# Side-chain swaps in a nanobody against a Bacillus group-specific protein

The target was a group-specific protein from Bacillus: MSPYSKITVSSGKTYMTPFDLQHLIEKMMSGNNGKICDEFIQIVTIDTETGEEKQVVLNPQQIVVMEEAKFKRTPHVPAVFKYENQ

The starting nanobody, numbered sequentially like the target, was: QVQLQESGGGLVQAGGSLRLSCAASGSTFRNYIMGWYRQAPGKQRELLASITTSGSTNYADSVKDRFTISRDNAKNTVYLQINSLKPEDTAVYYCNSGRVLPGGTLDEYWGQGTQVTVSS

Modelled complex:
């Protein structure tokens, strides 16, 4: 399961969050018995162009989609196999 | 690259506590979001807690009253204090590090895990 989620709001704008989908759902419901929270909440987001953390105040009632964020991952190769010519 | 090594697991009686540690080596630790996960037999791996580079924390509702994540950037170590342990907390606990690079690629690493076993 991805540790990151993507939120799409009614304007079409998207946000990347460092919460997996289950935690994001719990945060947006806040114990409201499966109903979306009706108050603004502050969440941490990640700017995918810079990699920087940003704080966003979000109206959960404007969320259209919450989904797993999928990434290409950096390759992790042993140092012995990094070079063809040494 | 980052290598993660968990420690602090073991056998503990219900009601007890453990502090798990995850030591990171390699790349700069302070630039990574750190997390703790667990996986019980027959279940999917679940996120328990995470801590961002600025120190903001997030917890699963099931553990938020009993578990505390912290980080020590000087020691390149993330901790999980697990209190009031129950038999259902029995699992392998994994450390995770992640960084979204400019351009949106995820630089992510996992530890090998440490076993926590809670007896009644």

All structures and binding outcomes here were computed by prediction, and none was measured experimentally.

## Round 1: I33L and P102L

I33L and P102L were predicted to weaken binding greatly. In the parent, the best design so far, I33 of CDR1 lay against target Y4 and P18, and P102 of CDR3 against target T50. The variant could not be placed reliably, leaving the responsible swap unidentified.

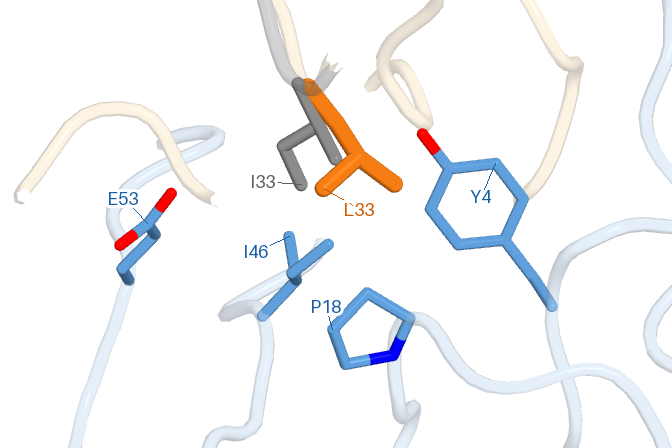
I33L near target Y4 and P18, with the variant overlaid on the parent's pose (old side chain gray, new orange, target blue). Each close-up shows one of several predicted models, with close polar atoms joined by dashes; a bond that most other predictions lack is treated as absent in the text.

## Round 2: G104R and L106M

It seemed that G104R and L106M left predicted affinity far lower. In the parent's CDR3, G104 made a backbone hydrogen bond with target T48, while L106 rested on target Y4 and F71 and paired its backbone with K72 and T74. No dependable pose emerged. Arginine's bulk or methionine's flexibility may have disturbed the loop.

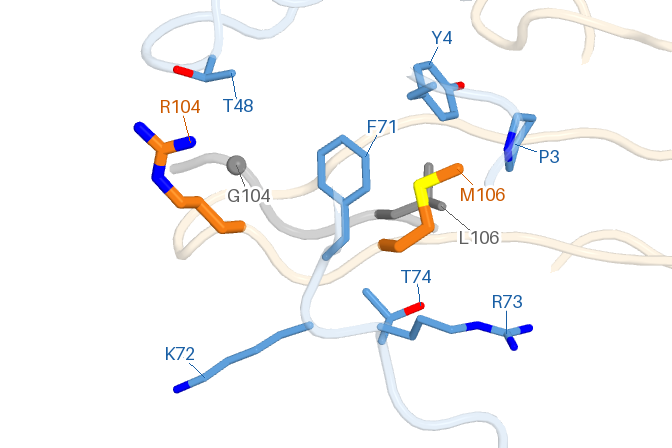
G104R and L106M overlaid on the parent's pose, near target Y4, T48 and F71.

## Round 3: G98S and G104D

With G98S and G104D in CDR3, the binder was predicted to bind better. Glycine 98 had only grazed target Y4, whereas serine lay against it and formed a hydrogen bond. The pose shifted: position 104 changed backbone partner from target T48 to K72, and binder P102 moved from target T50 to E49. Replacing two glycines may also have steadied the loop. This variant became the parent.

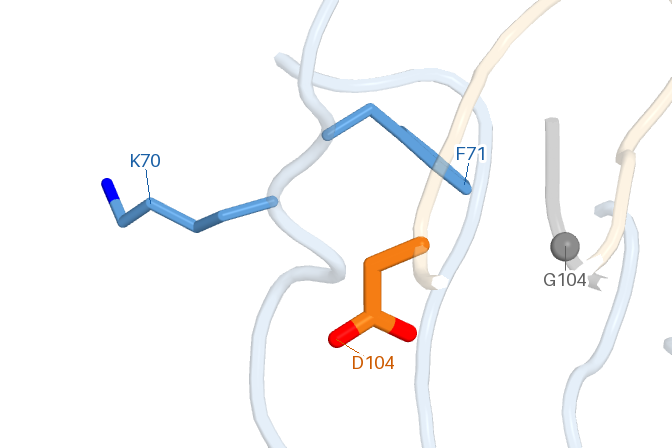
G104D near target K70 and F71, with the old binder overlaid on the new pose.

## Round 4: P102N and D107S

Incorporating P102N and D107S sharply reduced predicted affinity. The parent's P102 had leaned on target E49, and its D107 had hydrogen-bonded to target H76. The variant had no reliable pose, but losing proline's rigidity or aspartate's reach could have loosened CDR3.

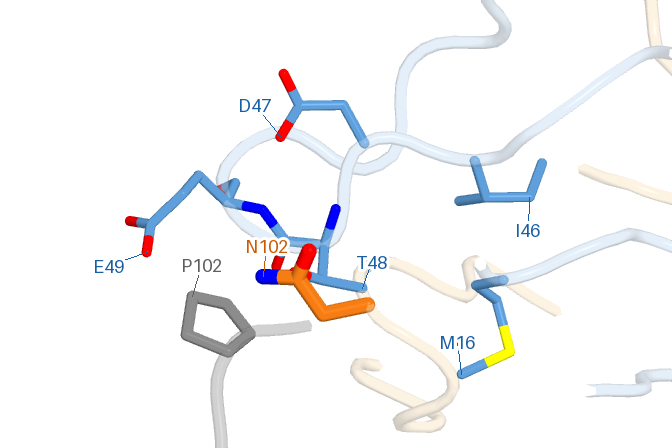
P102N overlaid on the parent's pose, near target T48 and E49.

## Round 5: I33W and Y109N

In the model, I33W and Y109N rendered the binder much less sticky. Binder I33 had contacted target Y4, and Y109 of CDR3 had both lain against and hydrogen-bonded to target H76. No trustworthy pose was found. Tryptophan may have crowded the first site, or asparagine left the second uncovered.

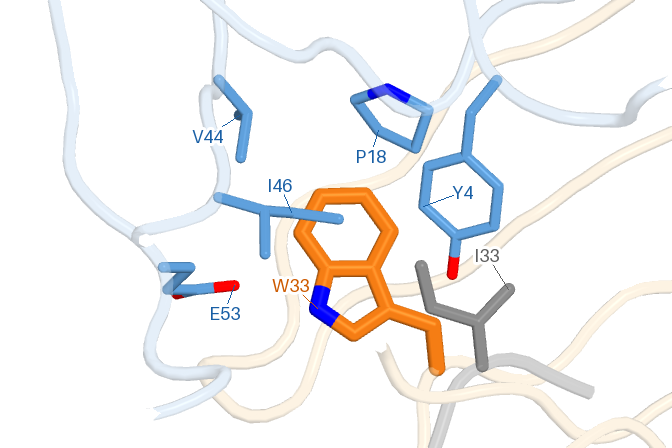
I33W near target Y4, P18 and I46.

## Round 6: P102K and L106E

P102K and L106E weakened predicted binding, despite adding salt bridges from binder K102 to target E49 and from binder E106 to target R73. Position 106 kept its contact with target F71 but lost Y4 and the backbone bond to T74. The charge pairs probably could not repay the loss of leucine's nonpolar contact or proline's constraint.

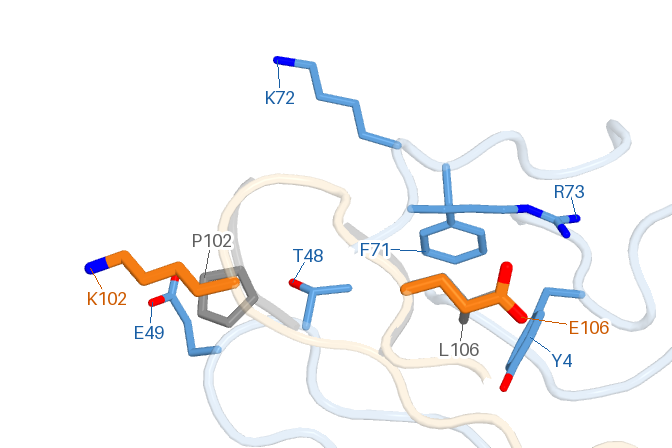
P102K and L106E near target Y4, E49, F71 and R73.

## Round 7: T57S and S98F

T57S and S98F appeared to leave predicted affinity lower. In CDR2, T57 had only brushed target H23, and serine found no lasting partner. Binder F98 reached target Y4 and I46 but could not reproduce serine's hydrogen bond to Y4, and the pose shifted. A small polar group may have suited this site better than a ring.

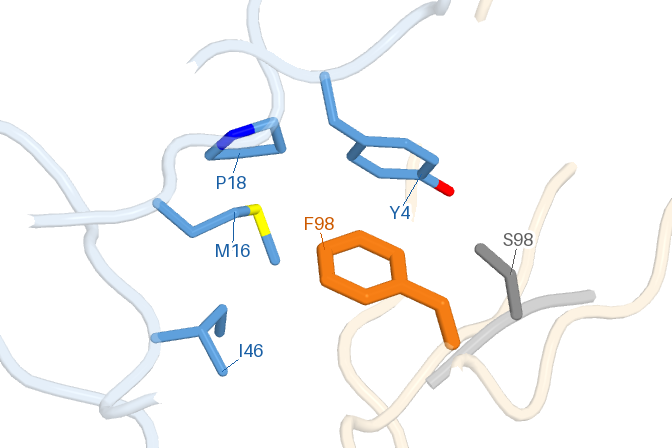
S98F near target Y4 and I46.

## Round 8: D104W and T105Y

With D104W and T105Y, the binder was expected to bind about the same. Binder W104 kept the backbone bond to target K72 and spread over M16, T48 and K72. Binder Y105 settled against target K72 and T74, which threonine had scarcely reached. The pose shifted, however, and binder N58 lost its hold on target H23, so gains and losses may have cancelled. The parent was kept.

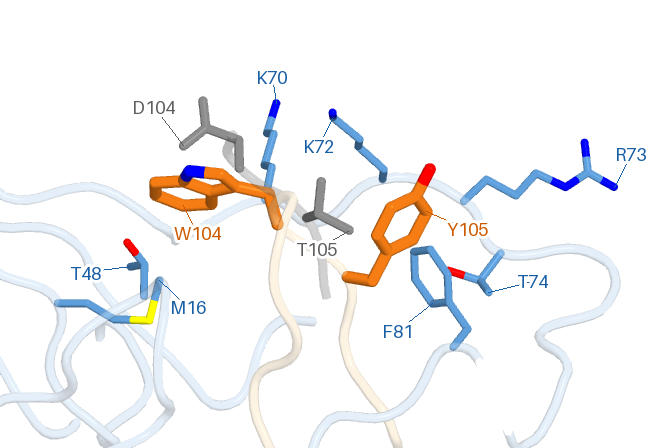
D104W and T105Y near target M16, T48, K72 and T74.

## Round 9: S56V and V100N

Incorporating S56V and V100N cut predicted affinity severely. S56 of CDR2 had hardly met target V44, but V100 of CDR3 had nestled among target Y4, I46, T48 and F71. The variant could not be placed with confidence. A polar amide in that largely hydrophobic patch was the likelier cause, though it was not tested alone.

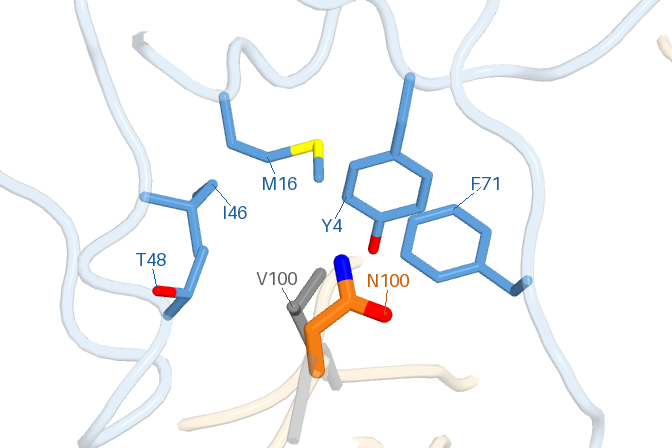
V100N overlaid on the parent's pose, among target Y4, I46, T48 and F71.

## Round 10: T105R and L106A

T105R and L106A made the modelled binder far less sticky. Binder R105 rested against target K72, a like charge, where threonine had made only glancing contact. Binder A106 still touched target F71, but in a shifted pose it lost Y4 and the backbone bonds to K72 and T74. Alanine was probably too short to span both aromatic rings.

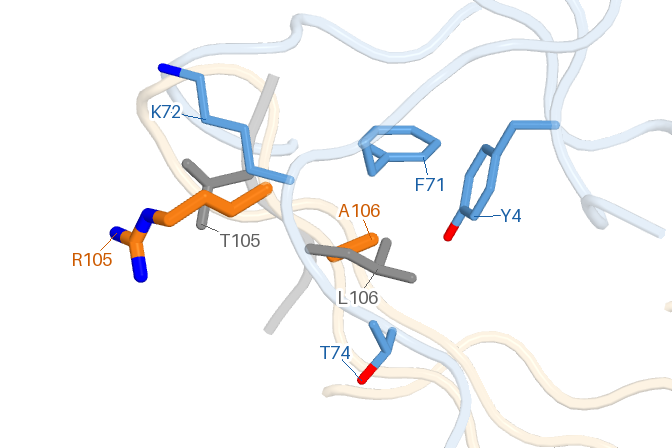
T105R and L106A near target Y4, F71, K72 and T74.

## Round 11: R99G and L106Y

R99G and L106Y greatly weakened predicted binding, and no reliable pose remained. R99 of CDR3 had only skimmed target Y4, T50 and G51, yet glycine could have slackened the loop. Tyrosine may also have fitted poorly where leucine had met target Y4 and F71.

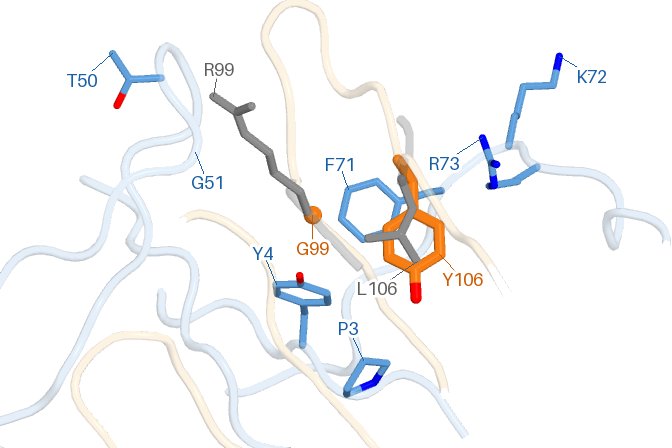
R99G and L106Y near target Y4, T50, G51 and F71.

## Round 12: T52S and S98L

It seemed that T52S and S98L left computed affinity much lower. T52 of CDR2 had contacted target P18 and hydrogen-bonded to E53, and serine retained its hydroxyl but not its methyl. Leucine at 98 removed the hydroxyl directed at target Y4. Without a credible pose, the two effects remained unresolved.

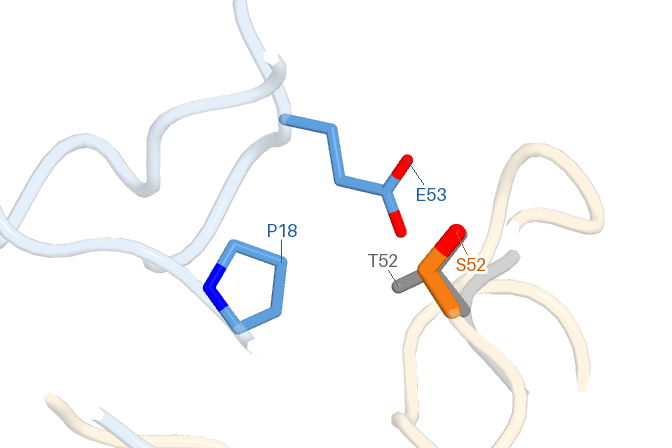
T52S overlaid on the parent's pose, near target P18 and E53.

## Round 13: S56I and V100P

With S56I and V100P, the binder was predicted to bind better. Binder I56 covered target F19 and V44, a nonpolar surface that serine had left almost unused. Binder P100 kept valine's contacts with target Y4, I46 and F71 and exchanged T48 for M16. Binder S98 also gained a backbone hydrogen bond to target Y4, perhaps because proline shaped the loop. Both swaps were carried forward.

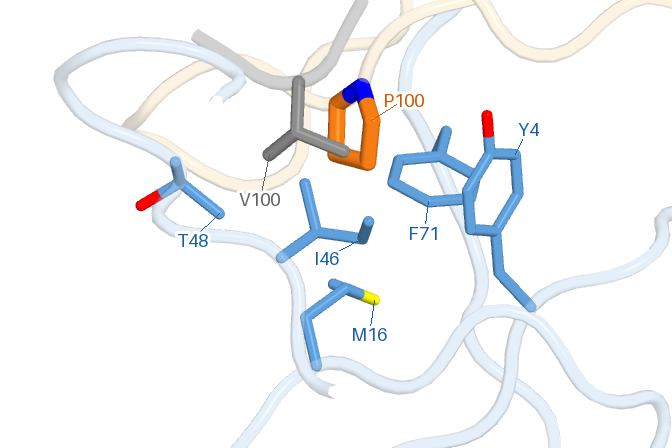
V100P among target Y4, M16, I46, T48 and F71.

## Round 14: S98G and P100V

Incorporating S98G and P100V, both reversions, reduced predicted affinity. Binder G98 lost the hydrogen bonds to target Y4, and V100 traded target M16 back for T48. Since I56 remained, the serine and proline seemed to contribute in their own right, although their shares could not be separated. The parent was retained.

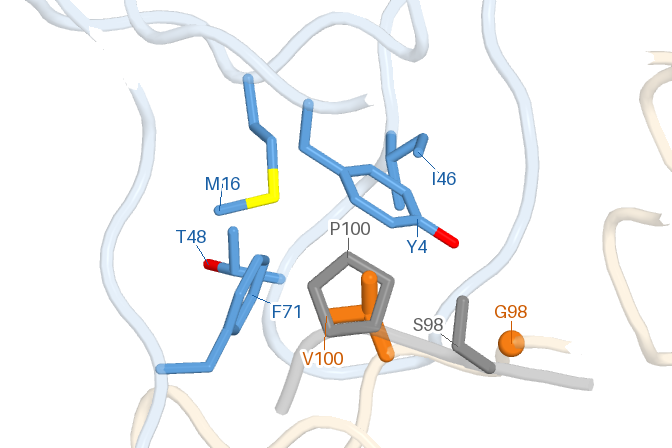
S98G and P100V near target Y4, M16, I46 and F71.

## Round 15: I33L and G103E

In the model, I33L and G103E rendered the binder stickier. Binder L33 kept target Y4 and touched P3 in place of P18. In CDR3, E103 made a backbone hydrogen bond to target K72, which glycine had barely approached, and P100 picked up target T48. The loss in round 1 therefore probably reflected P102L or the earlier context, since leucine was now accommodated at 33. This variant became the parent.

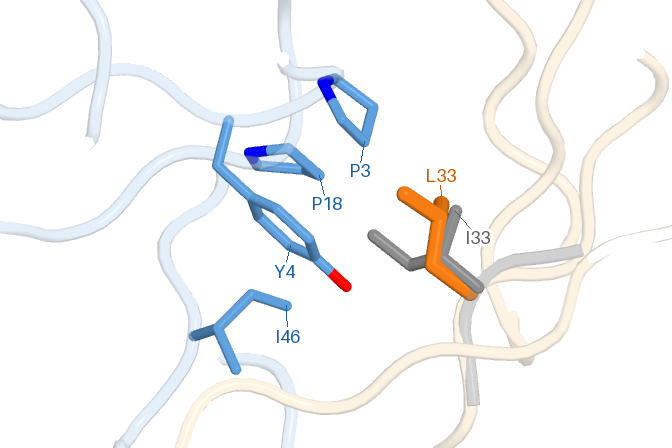
I33L near target P3, Y4 and P18.

## Round 16: P100W and D104E

P100W and D104E weakened predicted binding substantially. Binder W100 kept all of proline's target partners and added A69. Binder E104 kept the backbone bond to target K72 but lost the salt bridge to K6 that D104 made in this parent. Binder N31 and R99 also left target G51. Tryptophan's bulk or glutamate's extra length may have disturbed the fit.

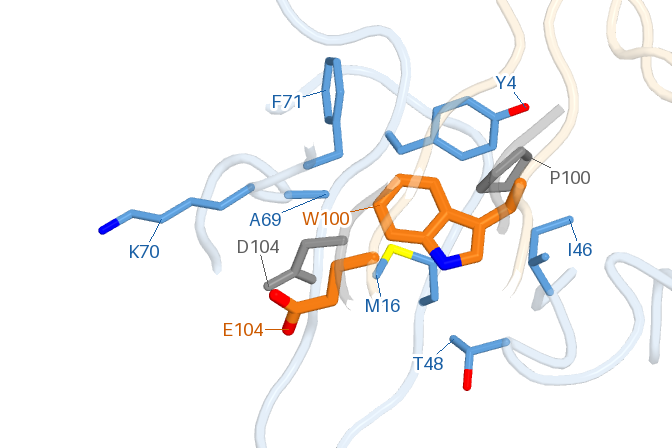
P100W and D104E near target Y4, M16, A69 and F71.

## Round 17: T28S and T105I

T28S and T105I appeared to leave predicted affinity about where it was. Position 28 in CDR1 had no lasting target contact with either residue. Binder T105 had grazed target F71, K72 and T74, and isoleucine grazed only F71, so both sites seemed peripheral. Neither swap was kept.

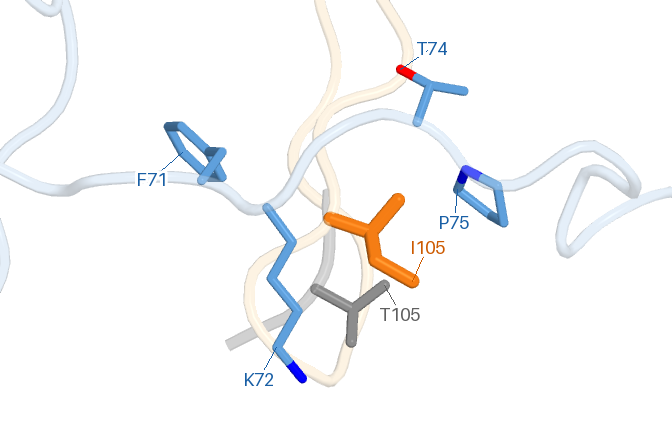
T105I near target F71, K72 and T74.

## Round 18: N58K and Y109I

With N58K and Y109I, the binder was expected to bind far worse. N58 of CDR2 had lain against target F19 and H23 and hydrogen-bonded to D20. In a shifted pose, the longer lysine still touched D20 but bonded instead to the target backbone at S2, P3 and P18. Binder I109 lost tyrosine's contact with target P78. The new bonds apparently did not make up for these losses.

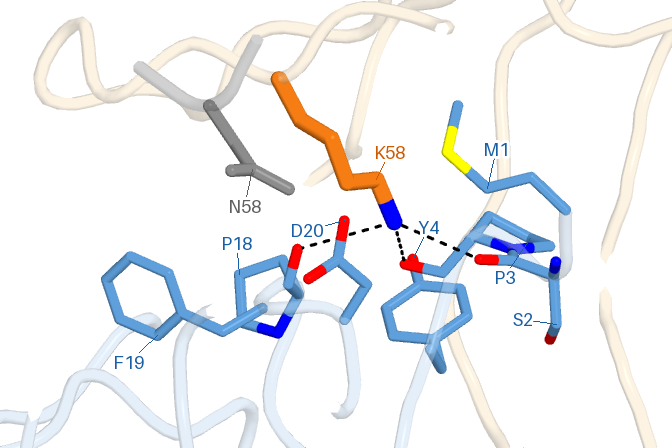
N58K near target S2, P3, P18, F19 and D20.

## Round 19: S98Y and D104W

Incorporating S98Y and D104W strongly reduced predicted affinity. Binder Y98 lay on target P3 and Y4 without serine's hydrogen bonds, and as the pose shifted, binder L33 lost both of those partners. W104 touched target M16 and F71 but gave up the K6 salt bridge. Its tolerance in round 8 cast suspicion on Y98, although the parent had since changed.

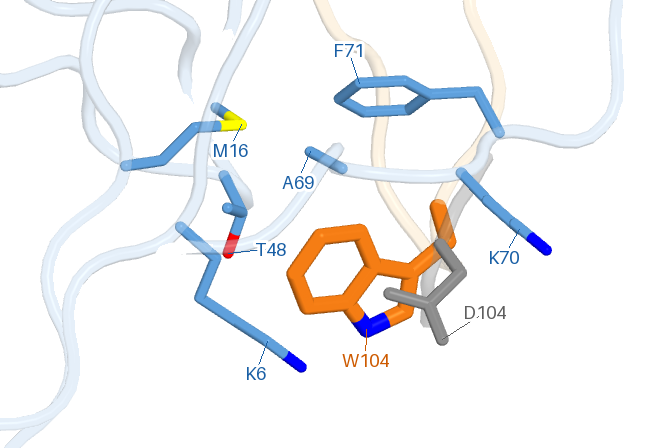
D104W near target K6, M16 and F71.

## What the predictions favored

The best design came from round 15 and carried I33L, S56I, G98S, V100P, G103E and G104D. It had a confidently modelled interface and was predicted to bind far better than the starting nanobody.

Its sequence was: QVQLQESGGGLVQAGGSLRLSCAASGSTFRNYLMGWYRQAPGKQRELLASITTSGITNYADSVKDRFTISRDNAKNTVYLQINSLKPEDTAVYYCNSSRPLPEDTLDEYWGQGTQVTVSS

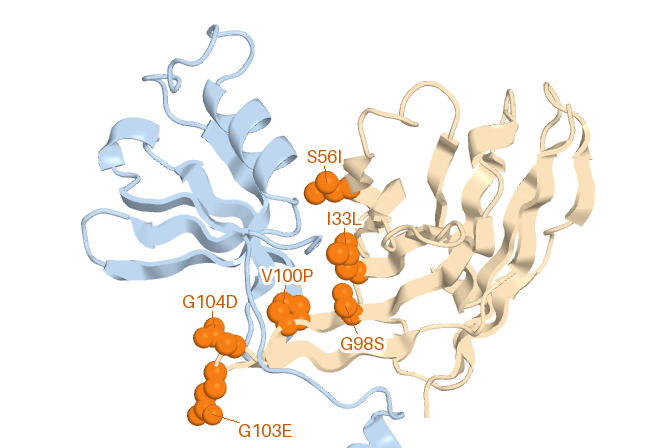
The final complex, with the target pale blue, the binder pale orange and side chains that differ from the start as orange spheres.

Because swaps came in pairs, preferences at single positions remained inferences. The interface centered on target Y4 and the largely nonpolar patch it formed with M16, I46 and F71. Here the predictions favored a compact hydrophobic residue at binder position 100, notably proline, with leucine at 106, leucine or isoleucine at 33, and a small hydrogen-bonding serine at 98. Farther along CDR3, they favored proline at 102 against target T48 and E49, backbone bonds from E103 and D104 to target K72, aspartate at 104 to pair with target K6, and tyrosine at 109 against target P78.

In CDR2, the favored design held target E53 through hydrogen bonds from T52, T53 and S54, covered target F19 and V44 with I56, and reached target D20 with N58. Binder positions 28 and 105 appeared more permissive.

The predictions disfavored variants with large side chains at 98, asparagine or tryptophan at 100, or any tested replacement of P102, L106 or Y109. Extra salt bridges and bulk brought no predicted benefit when they came at the expense of the close fit around target Y4 and F71.